User: The site I'm looking at on this target poses a mixed chemical problem. Its helices offer greasy and aromatic side chains (Leu70, Tyr122, Tyr125, Leu126) among charged ones (Lys66, Lys69, Glu73, Glu118, Lys123), with His127 close by, and the chain then ends in a short loop, Asn128 and Phe129. A binder has to cover the grease and still satisfy the charges. The target is a DUF1018 domain-containing protein from Bacteroidota, and the starting binder is a nanobody.

Target sequence: MSITKQQNSILHGLLSANRLMDQKETLVQTFTAGRSKSSKDLTFQEAGELITHLKAIDSGHKMRRKIIKLAHEMGWKQPGGKIDLHAIDTWCLTYGFGKKRLNQYTNQELPKLVTQFENGPYKHYLHNF
Starting nanobody: QVQLVESGGGLVQAGDSLRLSCAASGRTYSIKKLGWFRQAPGKERERVASILTSSGTTDYADSVKGRFTISRDNAKRTLYLQMNTLKPEDTAVYYCAAKDSDNKIYWGQGTQVTVSS

The two are predicted to dock like this:
């Protein structure tokens, strides 16, 4: 059974949304156990496994971007308005439950970190005029 | 640089609704937060509700959550506070406030709201 049209659409959407299009051939090669670099050669099961893998990556990127968006709204910016990623990492290292940089949290850990940021610094920012 | 004028206060019965308005003029393009505060006799001024101009995210004091709604009309440069299910403890002078990108706070003159039992 070959990759479906729906699976192919989902696969390309996830690759594009996560800036992974340049890695598509490598990912397909991995999930076909070296058989092919072409997504059209994925089986239904192989495509499902690759999509599951990409959804986990997508979920992690979305949670990190949420923290970044909230910090930017709070004014955690460098001169010139660019997001201050160092300030976010400092908060994570100092107060984050895992005491590590934002990019070092696993997908299993990220929901708790998002909640901690929302209920801590972001809630304080909203409450104070 | 920013002028705020409240209106809509008055005397109402407990359980009634009232809508306050705040007309903003001047250099409003730099305003990052808008809010409503109130001060009852003998008490400190307290924040009632606020809204971020960038995202529209709102925040409310616990005492008014579910009863009051802050909103704005960007075209009219007007901030609103819809106050439902009013209680005598809501009696206060209500102030409109704006905070600019330099963290300077501008205040309106206030409008009296009196809720009788």
């Amino acid at each position: 059974m070959s990759i479906t049209k729906q699976q192919n659409s989902i696969l390309h959407g996830l690759l594009s949304a996560n800036r992974l299009m340049d890695q598509k051939e490598t990912l397909v090669q991995t999930f076909t156990a070296g058989r092919s670099k072409s997504s059209k050669d994925l089986t239904f099961q192989e495509a499902g496994e690759l999509i599951t893998h990409l959804k986990a990556i997508d979920s992690g990127h979305k949670m990190r971007r949420k923290i970044i968006k909230l910090a930017h709204e709070m004014g955690w910016k460098q001169p010139g308005g660019k997001i201050d990623l160092h300030a976010i990492d400092t908060w994570c290292l100092t107060y984050g439950f895992g005491k590590k940089r934002l990019n070092q949290y696993t997908n299993q850990e990220l929901p708790k970190l998002v909640t901690q940021f929302e209920n801590g610094p972001y809630k304080h920012y909203l409450h104070n005029f | 640089q920013v002028q705020l004028v409240e209106s809509g206060g008055g005397l109402v019965q407990a359980g009634d609704s009232l809508r306050l308005s705040c007309a903003a003029s001047g250099r409003t393009y730099s305003i990052k937060k808008l809010g409503w505060f109130r001060q009852a006799p003998g008490k400190e001024r307290e924040r009632v509700a606020s809204i971020l101009t960038s995202s529209g995210t709102t925040d409310y004091a616990d005492s008014v959550k579910g009863r009051f709604t802050i909103s704005r009309d960007n075209a009219k440069r007007t901030l609103y506070l819809q106050m439902n299910t009013l209680k005598p403890e809501d009696t206060a002078v209500y102030y409109c406030a704006a905070k600019d990108s330099d963290n300077k706070i501008y205040w309106g003159q206030g409008t009296q709201v009196t809720v009788s039992s």

How does the starting design meet the site?

Reply: In the model, binder Lys33 (CDR1) and Lys99 (CDR3) hydrogen-bond to backbone in the target's last residues, and Phe37, Ser50, Ala97 and Ile105 surround Phe129. In CDR2, Leu52 and Thr57 lie against Leu126, while Asp59 bonds to His127, as does framework Arg47. Binder numbers simply count along the chain. All of this is computed, not measured: a structure prediction model supplies the complexes, and each effect comes from comparing its interface scores between designs. This starting design is the first baseline.

User: Take a mutant with two swaps: Leu52 to Gly in CDR2 and Ser101 to Pro in CDR3. How does it fare?

Reply: It ranks worse, so the baseline stays. Leu52 rests on Tyr125 and Leu126, whereas Ser101 has no lasting contact with the target. With both swaps, the model no longer settles on a binding pose. Losing leucine's greasy surface with nothing to replace it is a plausible cause, but Pro101 may share the blame.

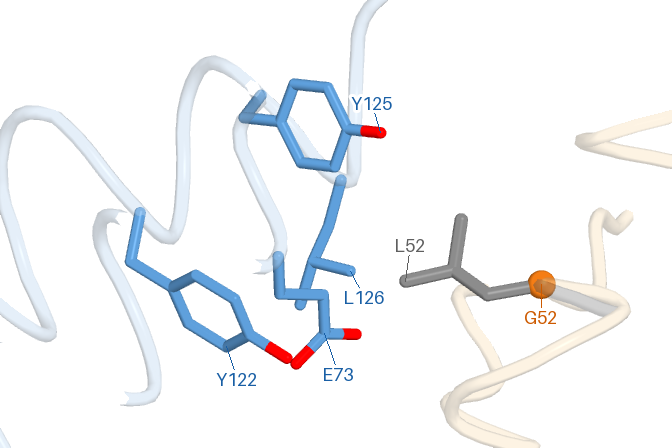
Leu52 to Gly, laid onto the earlier design's pose, near target Glu73, Tyr122, Tyr125 and Leu126; the old side chain is gray, the new one orange and the target blue. Here and below, any dashes link polar atoms that lie close in one sampled model; the discussion ignores those that don't recur across predictions.

User: What if position 52 gets bigger instead, Leu52 to Phe, alongside Ser50 to Pro, also in CDR2?

Reply: That pair is predicted to be damaging, and the baseline is unchanged. Ser50 touches Phe129 and Leu52 covers Tyr125 and Leu126, but the mutant's placement is too uncertain to read any contacts. Proline is rigid and may disturb the loop, though the two swaps can't be separated here.

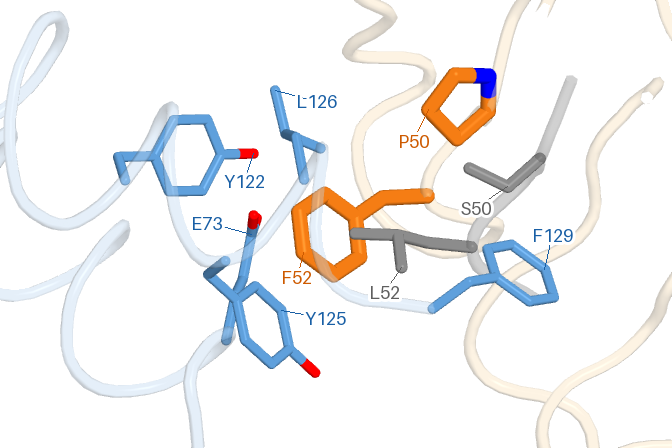
Leu52 to Phe and Ser50 to Pro, with target Glu73, Tyr122, Tyr125, Leu126 and Phe129.

User: Next, Ser50 to Lys in CDR2 with Ile105 to Thr in CDR3?

Reply: This mutant also ranks worse and is set aside. Both original residues sit against Phe129, and neither replacement has a reliable modelled position. The swaps put a charge and a more polar side chain where the target offers an aromatic ring, which probably suits it less well. Which swap matters more is unknown.

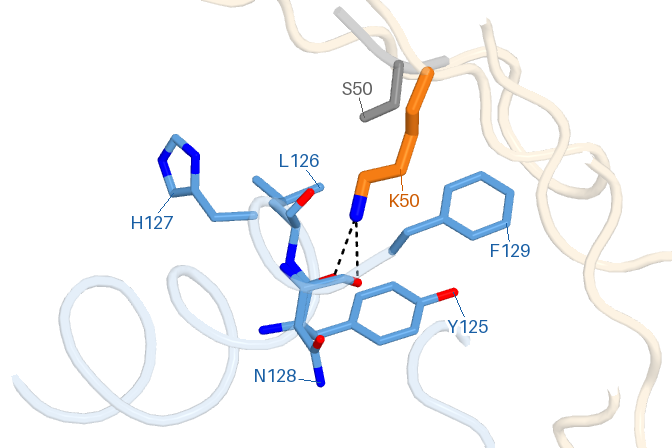
Ser50 to Lys near target Tyr125, Leu126, His127, Asn128 and Phe129.

User: Now Ser55 to Asp and Thr57 to Ser, both in CDR2?

Reply: The modelled interaction gets weaker, so neither swap is kept. Ser55 only grazes Glu73, and Thr57 leans on Leu126; in the mutant, no dependable contacts remain. Asp55 brings a negative charge towards negatively charged Glu73, so repulsion is a reasonable inference. The loss of threonine's methyl group could also contribute.

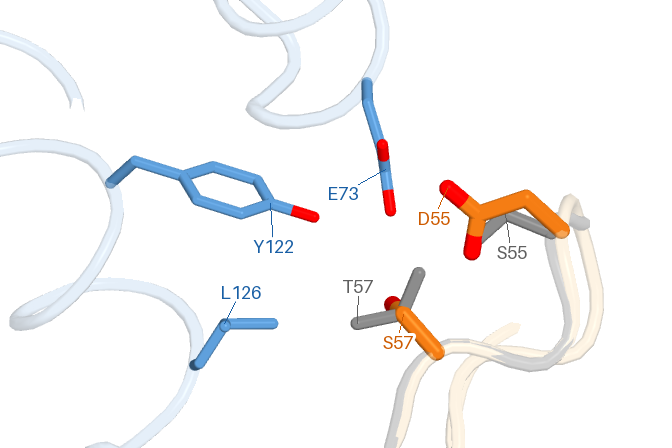
Thr57 to Ser and Ser55 to Asp, laid onto the earlier design's pose, near target Glu73, Tyr122 and Leu126.

User: Three CDR2 swaps together: Ser50 to Ile, Leu52 to Gly and Thr57 to Ser?

Reply: The trio is predicted to be advantageous, and all three swaps enter the baseline. Ile50 keeps the contact with Phe129 and adds Leu126. Gly52 gives up Tyr125 and just brushes Tyr122 and Leu126, while Ser57 moves from Leu126 to Tyr122. Elsewhere, Ser54 gains a hydrogen bond to Glu73 and Lys33 reaches Leu126. Ile50's added greasy surface may make up for the lost leucine, but no single swap can claim the gain.

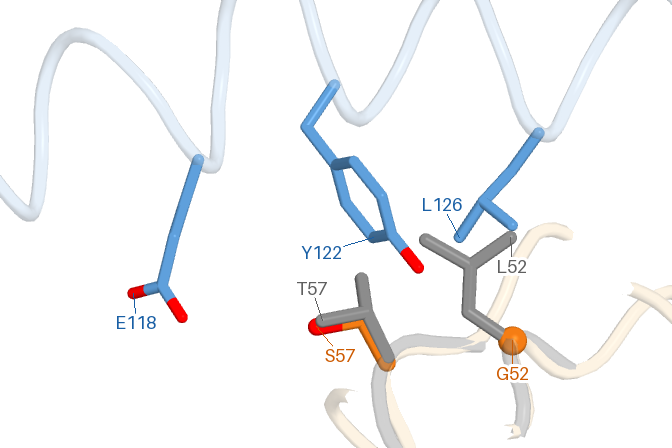
Leu52 to Gly and Thr57 to Ser, with the old binder laid onto the new pose, near target Glu118, Tyr122 and Leu126.

User: On that new baseline, how about Lys33 to Arg and Gly35 to Arg in CDR1?

Reply: It ranks far worse, and the baseline holds. Lys33 bonds to the backbone of Tyr125 and packs against Tyr125, Leu126 and Phe129; Gly35 lightly meets Phe129. The mutant loses any trustworthy pose. Arg33 keeps the positive charge but is larger, and Arg35 puts a long charged chain where there was none, so crowding is likely. The pairing hides each swap's share.

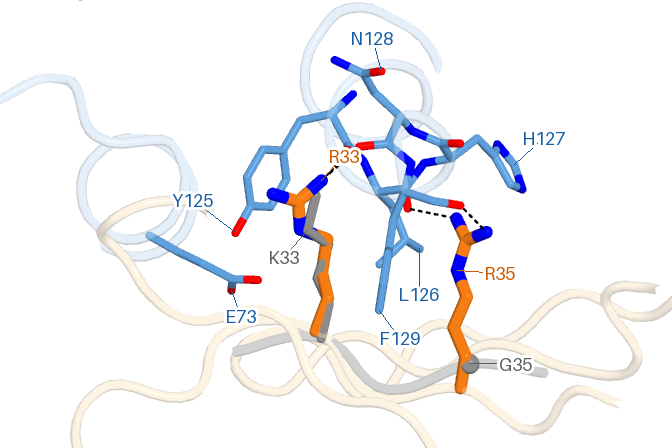
Lys33 to Arg and Gly35 to Arg, with target Glu73, Tyr125, Leu126, His127, Asn128 and Phe129.

User: And in CDR3, Ala98 to Met with Lys99 to Met?

Reply: This is strongly damaging in the predictions, and nothing carries over. Ala98 makes slight contact with Phe129, while Lys99 both packs on that residue and hydrogen-bonds to its backbone. Afterwards the model can't place the interface with confidence. Methionine can't replace lysine's charged, hydrogen-bonding end, which may explain much of the drop, although the larger residue at 98 could matter too.

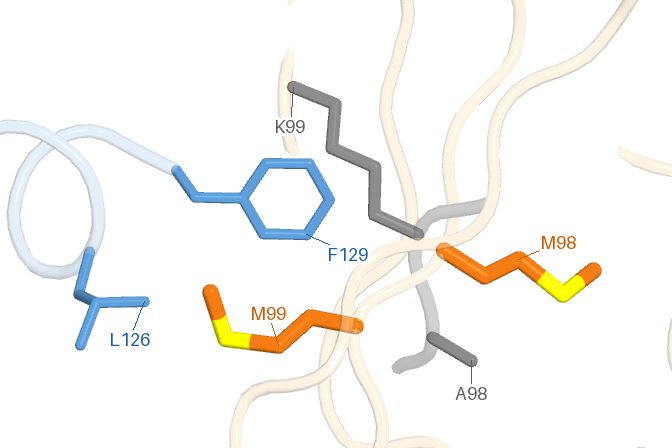
Lys99 to Met and Ala98 to Met, near target Leu126 and Phe129.

User: Back in CDR2, Ile50 to Ser and Ser57 to Ile? That returns position 50 to its starting residue.

Reply: The pair ranks better, and both swaps join the baseline. Ser50 still sits on Phe129 and now hydrogen-bonds to the backbone of Leu126, in place of isoleucine's packing there. Ile57 goes from touching Tyr122 alone to a broad patch of Leu70, Glu118, Tyr122, Lys123 and Leu126. More greasy surface at 57 is the likely benefit, though the swaps arrive together.

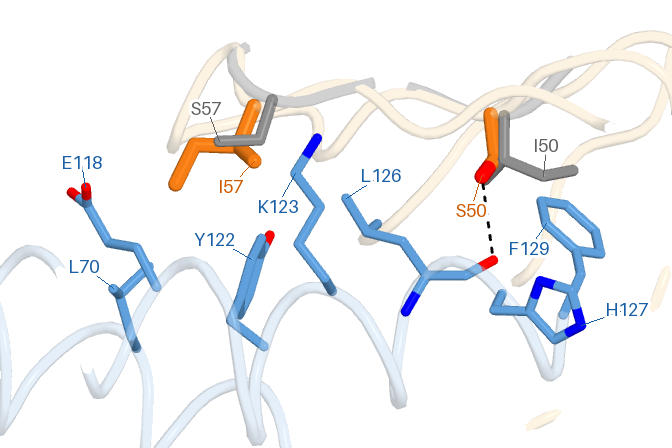
Ser57 to Ile and Ile50 to Ser, with target Leu70, Glu118, Tyr122, Lys123, Leu126, His127 and Phe129.

User: Suppose Leu34 becomes Trp and Gly35 becomes Leu in CDR1, with Ala98 to Tyr in CDR3?

Reply: The result is far worse, and the baseline stands. All three original residues only skim Phe129, and the mutant has no well-defined pose. Every swap adds bulk around the same target residue, so overcrowding is a fair guess, without showing which one does the harm.

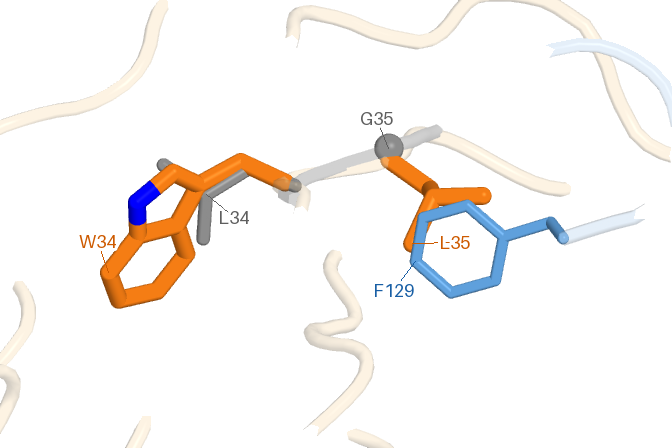
Leu34 to Trp and Gly35 to Leu, laid onto the earlier design's pose, near target Phe129.

User: What about Lys32 to Leu in CDR1, plus Ser55 to Asp and Ile57 to Ser in CDR2?

Reply: The modelled interaction gets much weaker, so this mutant is dropped. Lys32 packs on Tyr125, Ser55 packs on and hydrogen-bonds to Tyr122, and Ile57 spans its broad patch. None of those contacts can be confirmed in the mutant. Giving up isoleucine's greasy surface is one likely cost, but three swaps change at once.

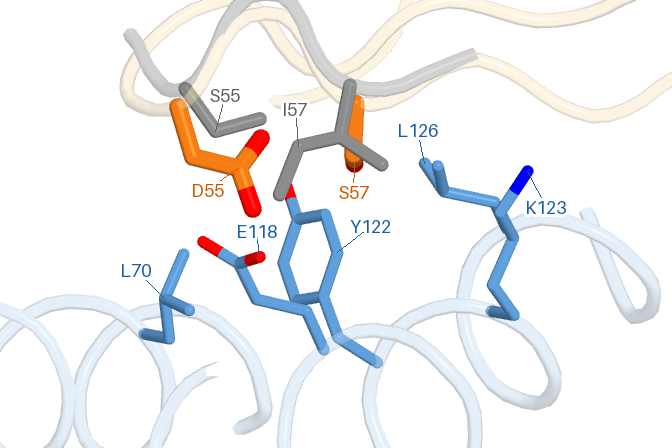
Ile57 to Ser and Ser55 to Asp, laid onto the earlier design's pose, near target Leu70, Glu118, Tyr122, Lys123 and Leu126.

User: Keep Ser55 this time, but combine Lys32 to Leu, Ser54 to Gly and Ile57 to Ser?

Reply: Still far worse, and the baseline doesn't move. Here the contacts are readable. Leu32 leaves Tyr125 for Glu73, Gly54 replaces Ser54's hydrogen bond to Glu73 with faint touches on Glu73 and Lys69, and Ser57 retains only Tyr122. The mutant loses both polar and greasy contacts, which plausibly add up, in proportions the model doesn't reveal.

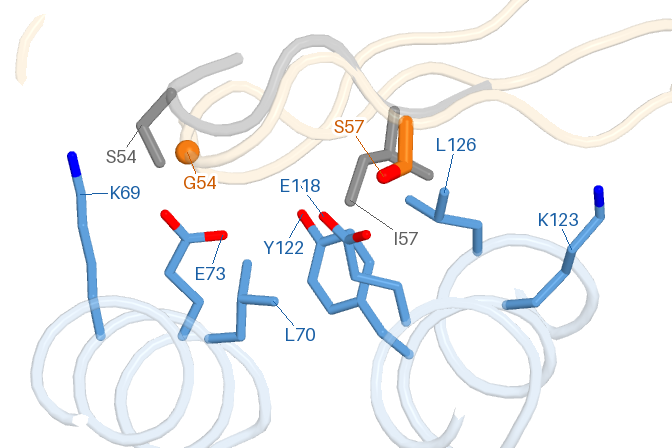
Ile57 to Ser and Ser54 to Gly, with target Lys69, Leu70, Glu73, Glu118, Tyr122, Lys123 and Leu126.

User: Smaller changes now: Gly35 to Ala in CDR1 and Ala98 to Val in CDR3?

Reply: These are tolerated: the ranking is about the same, and the baseline is kept without them. Ala35 packs more firmly on Phe129, while Val98 touches it as lightly as alanine did. Lys33 gains a bond to Asn128's backbone but loses Leu126, and Ser50 loses its packing on Phe129. Ser55 loses its bond to Tyr122, as Ser54 gains Lys69 and Thr53's backbone bonds to Glu73. Gains and losses seem to cancel out.

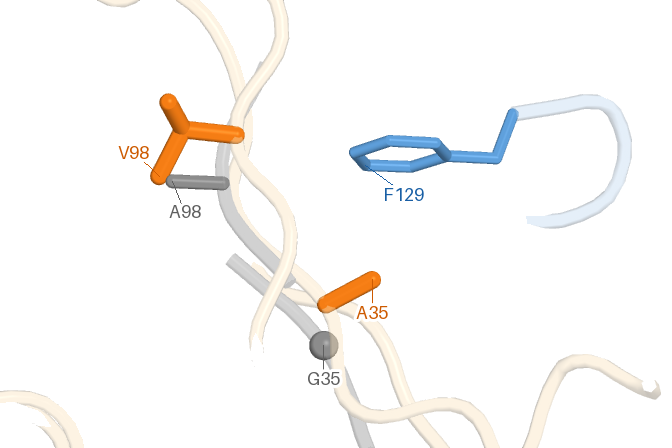
Gly35 to Ala and Ala98 to Val, near target Phe129.

User: Does Ser55 to Asp do any better with Asp59 to Thr, both in CDR2?

Reply: No, that pair is predicted to be highly damaging, and the baseline remains. Ser55 is the residue bonded to Tyr122; Asp59 packs on Lys123, Leu126 and His127 and hydrogen-bonds to His127. The mutant's pose is unresolved. Threonine lacks aspartate's negative charge, which may suit Lys123 and His127, but Asp55 could be equally at fault.

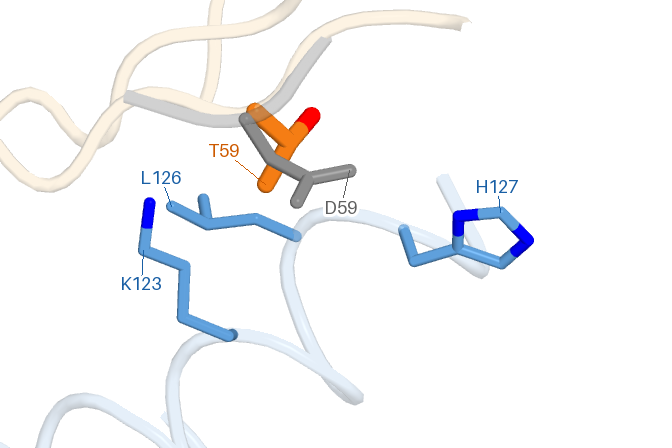
Asp59 to Thr, laid onto the earlier design's pose, near target Lys123, Leu126 and His127.

User: Then try grease at 55: Ser55 to Leu, with Ser50 to Ile again?

Reply: This mutant ranks better, and both swaps are carried forward. Leu55 trades Tyr122 for Lys66 and Leu70, and Ile50 packs on Leu126 as well as Phe129. Ser54 strengthens its hold on Glu73 with packing and a backbone hydrogen bond, and Lys33 bonds to Asn128's backbone. In return, Lys33 and Ile57 each lose a packing contact, and Arg47 loses a backbone bond. Leucine meeting Leu70 is a natural greasy match, though Ile50 may deserve part of the gain.

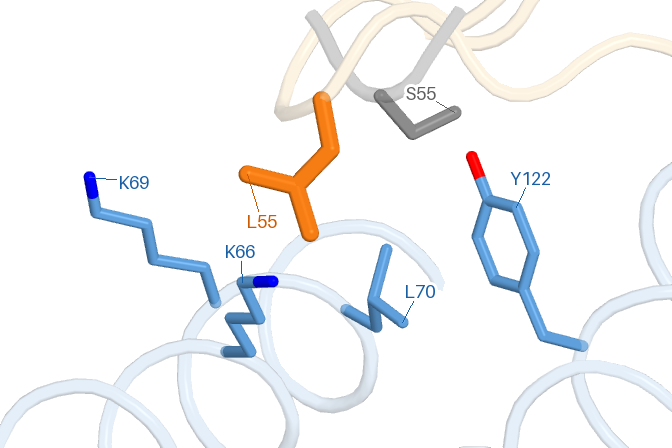
Ser55 to Leu, with target Lys66, Lys69, Leu70 and Tyr122.

User: From there, Lys32 to Leu in CDR1, with Ile50 to Ser and Ile57 to Ser in CDR2?

Reply: It ranks worse, so the baseline keeps its lysine and both isoleucines. Leu32 again shifts from Tyr125 to Glu73. Ser50 holds Leu126 and Phe129 and adds a backbone bond, but Ser57 shrinks to Tyr122 alone, losing Leu70, Glu118 and Leu126. Lys33's bond to Asn128 and Ser54's packing on Glu73 also go. The reduced greasy cover at 57 is a likely contributor, not a proven one.

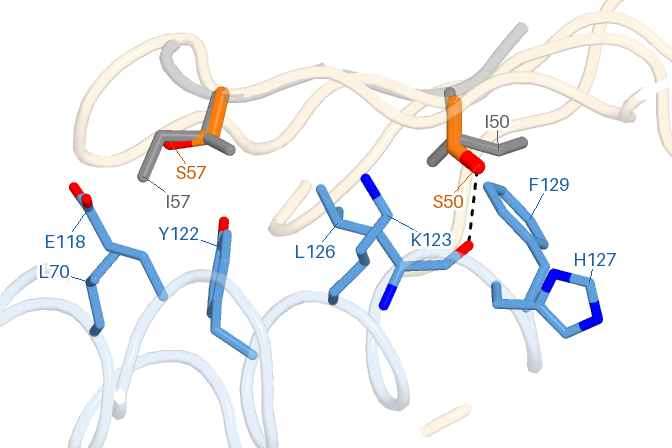
Ile57 to Ser and Ile50 to Ser, near target Leu70, Glu118, Tyr122, Lys123, Leu126, His127 and Phe129.

User: And Gly52 to Ile with Ser54 to Asn, both in CDR2?

Reply: That is severely damaging in the predictions, and the baseline is retained. Gly52 lightly touches Glu73, Tyr122 and Leu126, while Ser54 holds Glu73 through packing and hydrogen bonds from both side chain and backbone. The mutant yields no clear pose. Both new residues are larger, so lack of room is a sensible inference, but the swaps aren't separated.

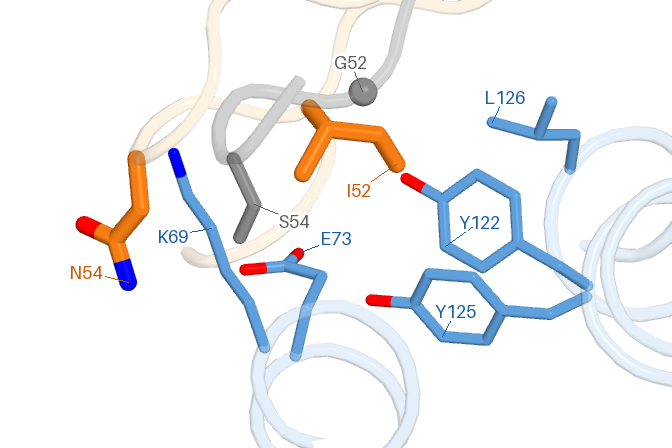
Gly52 to Ile and Ser54 to Asn, with target Lys69, Glu73, Tyr122, Tyr125 and Leu126.

User: So which design comes out on top, and what does it teach?

Reply: The best is the baseline carrying Ile50, Gly52, Leu55 and Ile57, all in CDR2. It ranks far better than the starting design, with a confidently modelled interface, though whether it really binds is unknown.

Final nanobody: QVQLVESGGGLVQAGDSLRLSCAASGRTYSIKKLGWFRQAPGKERERVAIIGTSLGITDYADSVKGRFTISRDNAKRTLYLQMNTLKPEDTAVYYCAAKDSDNKIYWGQGTQVTVSS

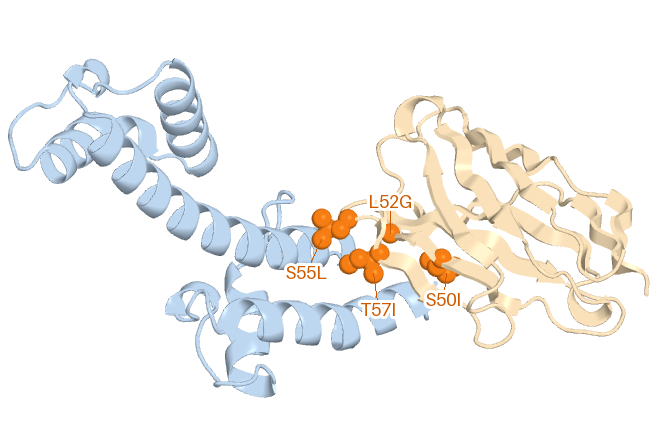
The whole final complex, with the target in pale blue, the binder in pale orange and the side chains that differ from the start as orange spheres.

User: What does this target want from a binder, then?

Reply: The predictions favor a greasy CDR2 framed by well-placed polar groups. Position 57 does best with isoleucine, which covers Leu70, Tyr122 and Leu126; every mutant that returns it to serine ranks worse, though always alongside Lys32 to Leu. Position 55 favors leucine against Leu70 and Lys66, while aspartate there fails in every combination tried. Position 50 accepts serine or isoleucine, but the mutants with proline or lysine do poorly. Glycine at 52 works once its neighbors change, whereas the larger Phe and Ile appear only in losing mutants.

Around that patch, the predictions favor keeping Ser54 for Glu73, Asp59 for His127, and Lys33 and Lys99 for the backbone at the chain's end. Lys32, resting on Tyr125, also looks worth keeping. Beside Phe129, positions 35 and 98 should stay small: alanine and valine are tolerated together, while mutants with bulkier residues there rank far worse. Phe37, Arg47 and Ala97 also make contact but are never varied, so their importance is untested. Since every mutant combines swaps, these are leanings for single positions, not proofs.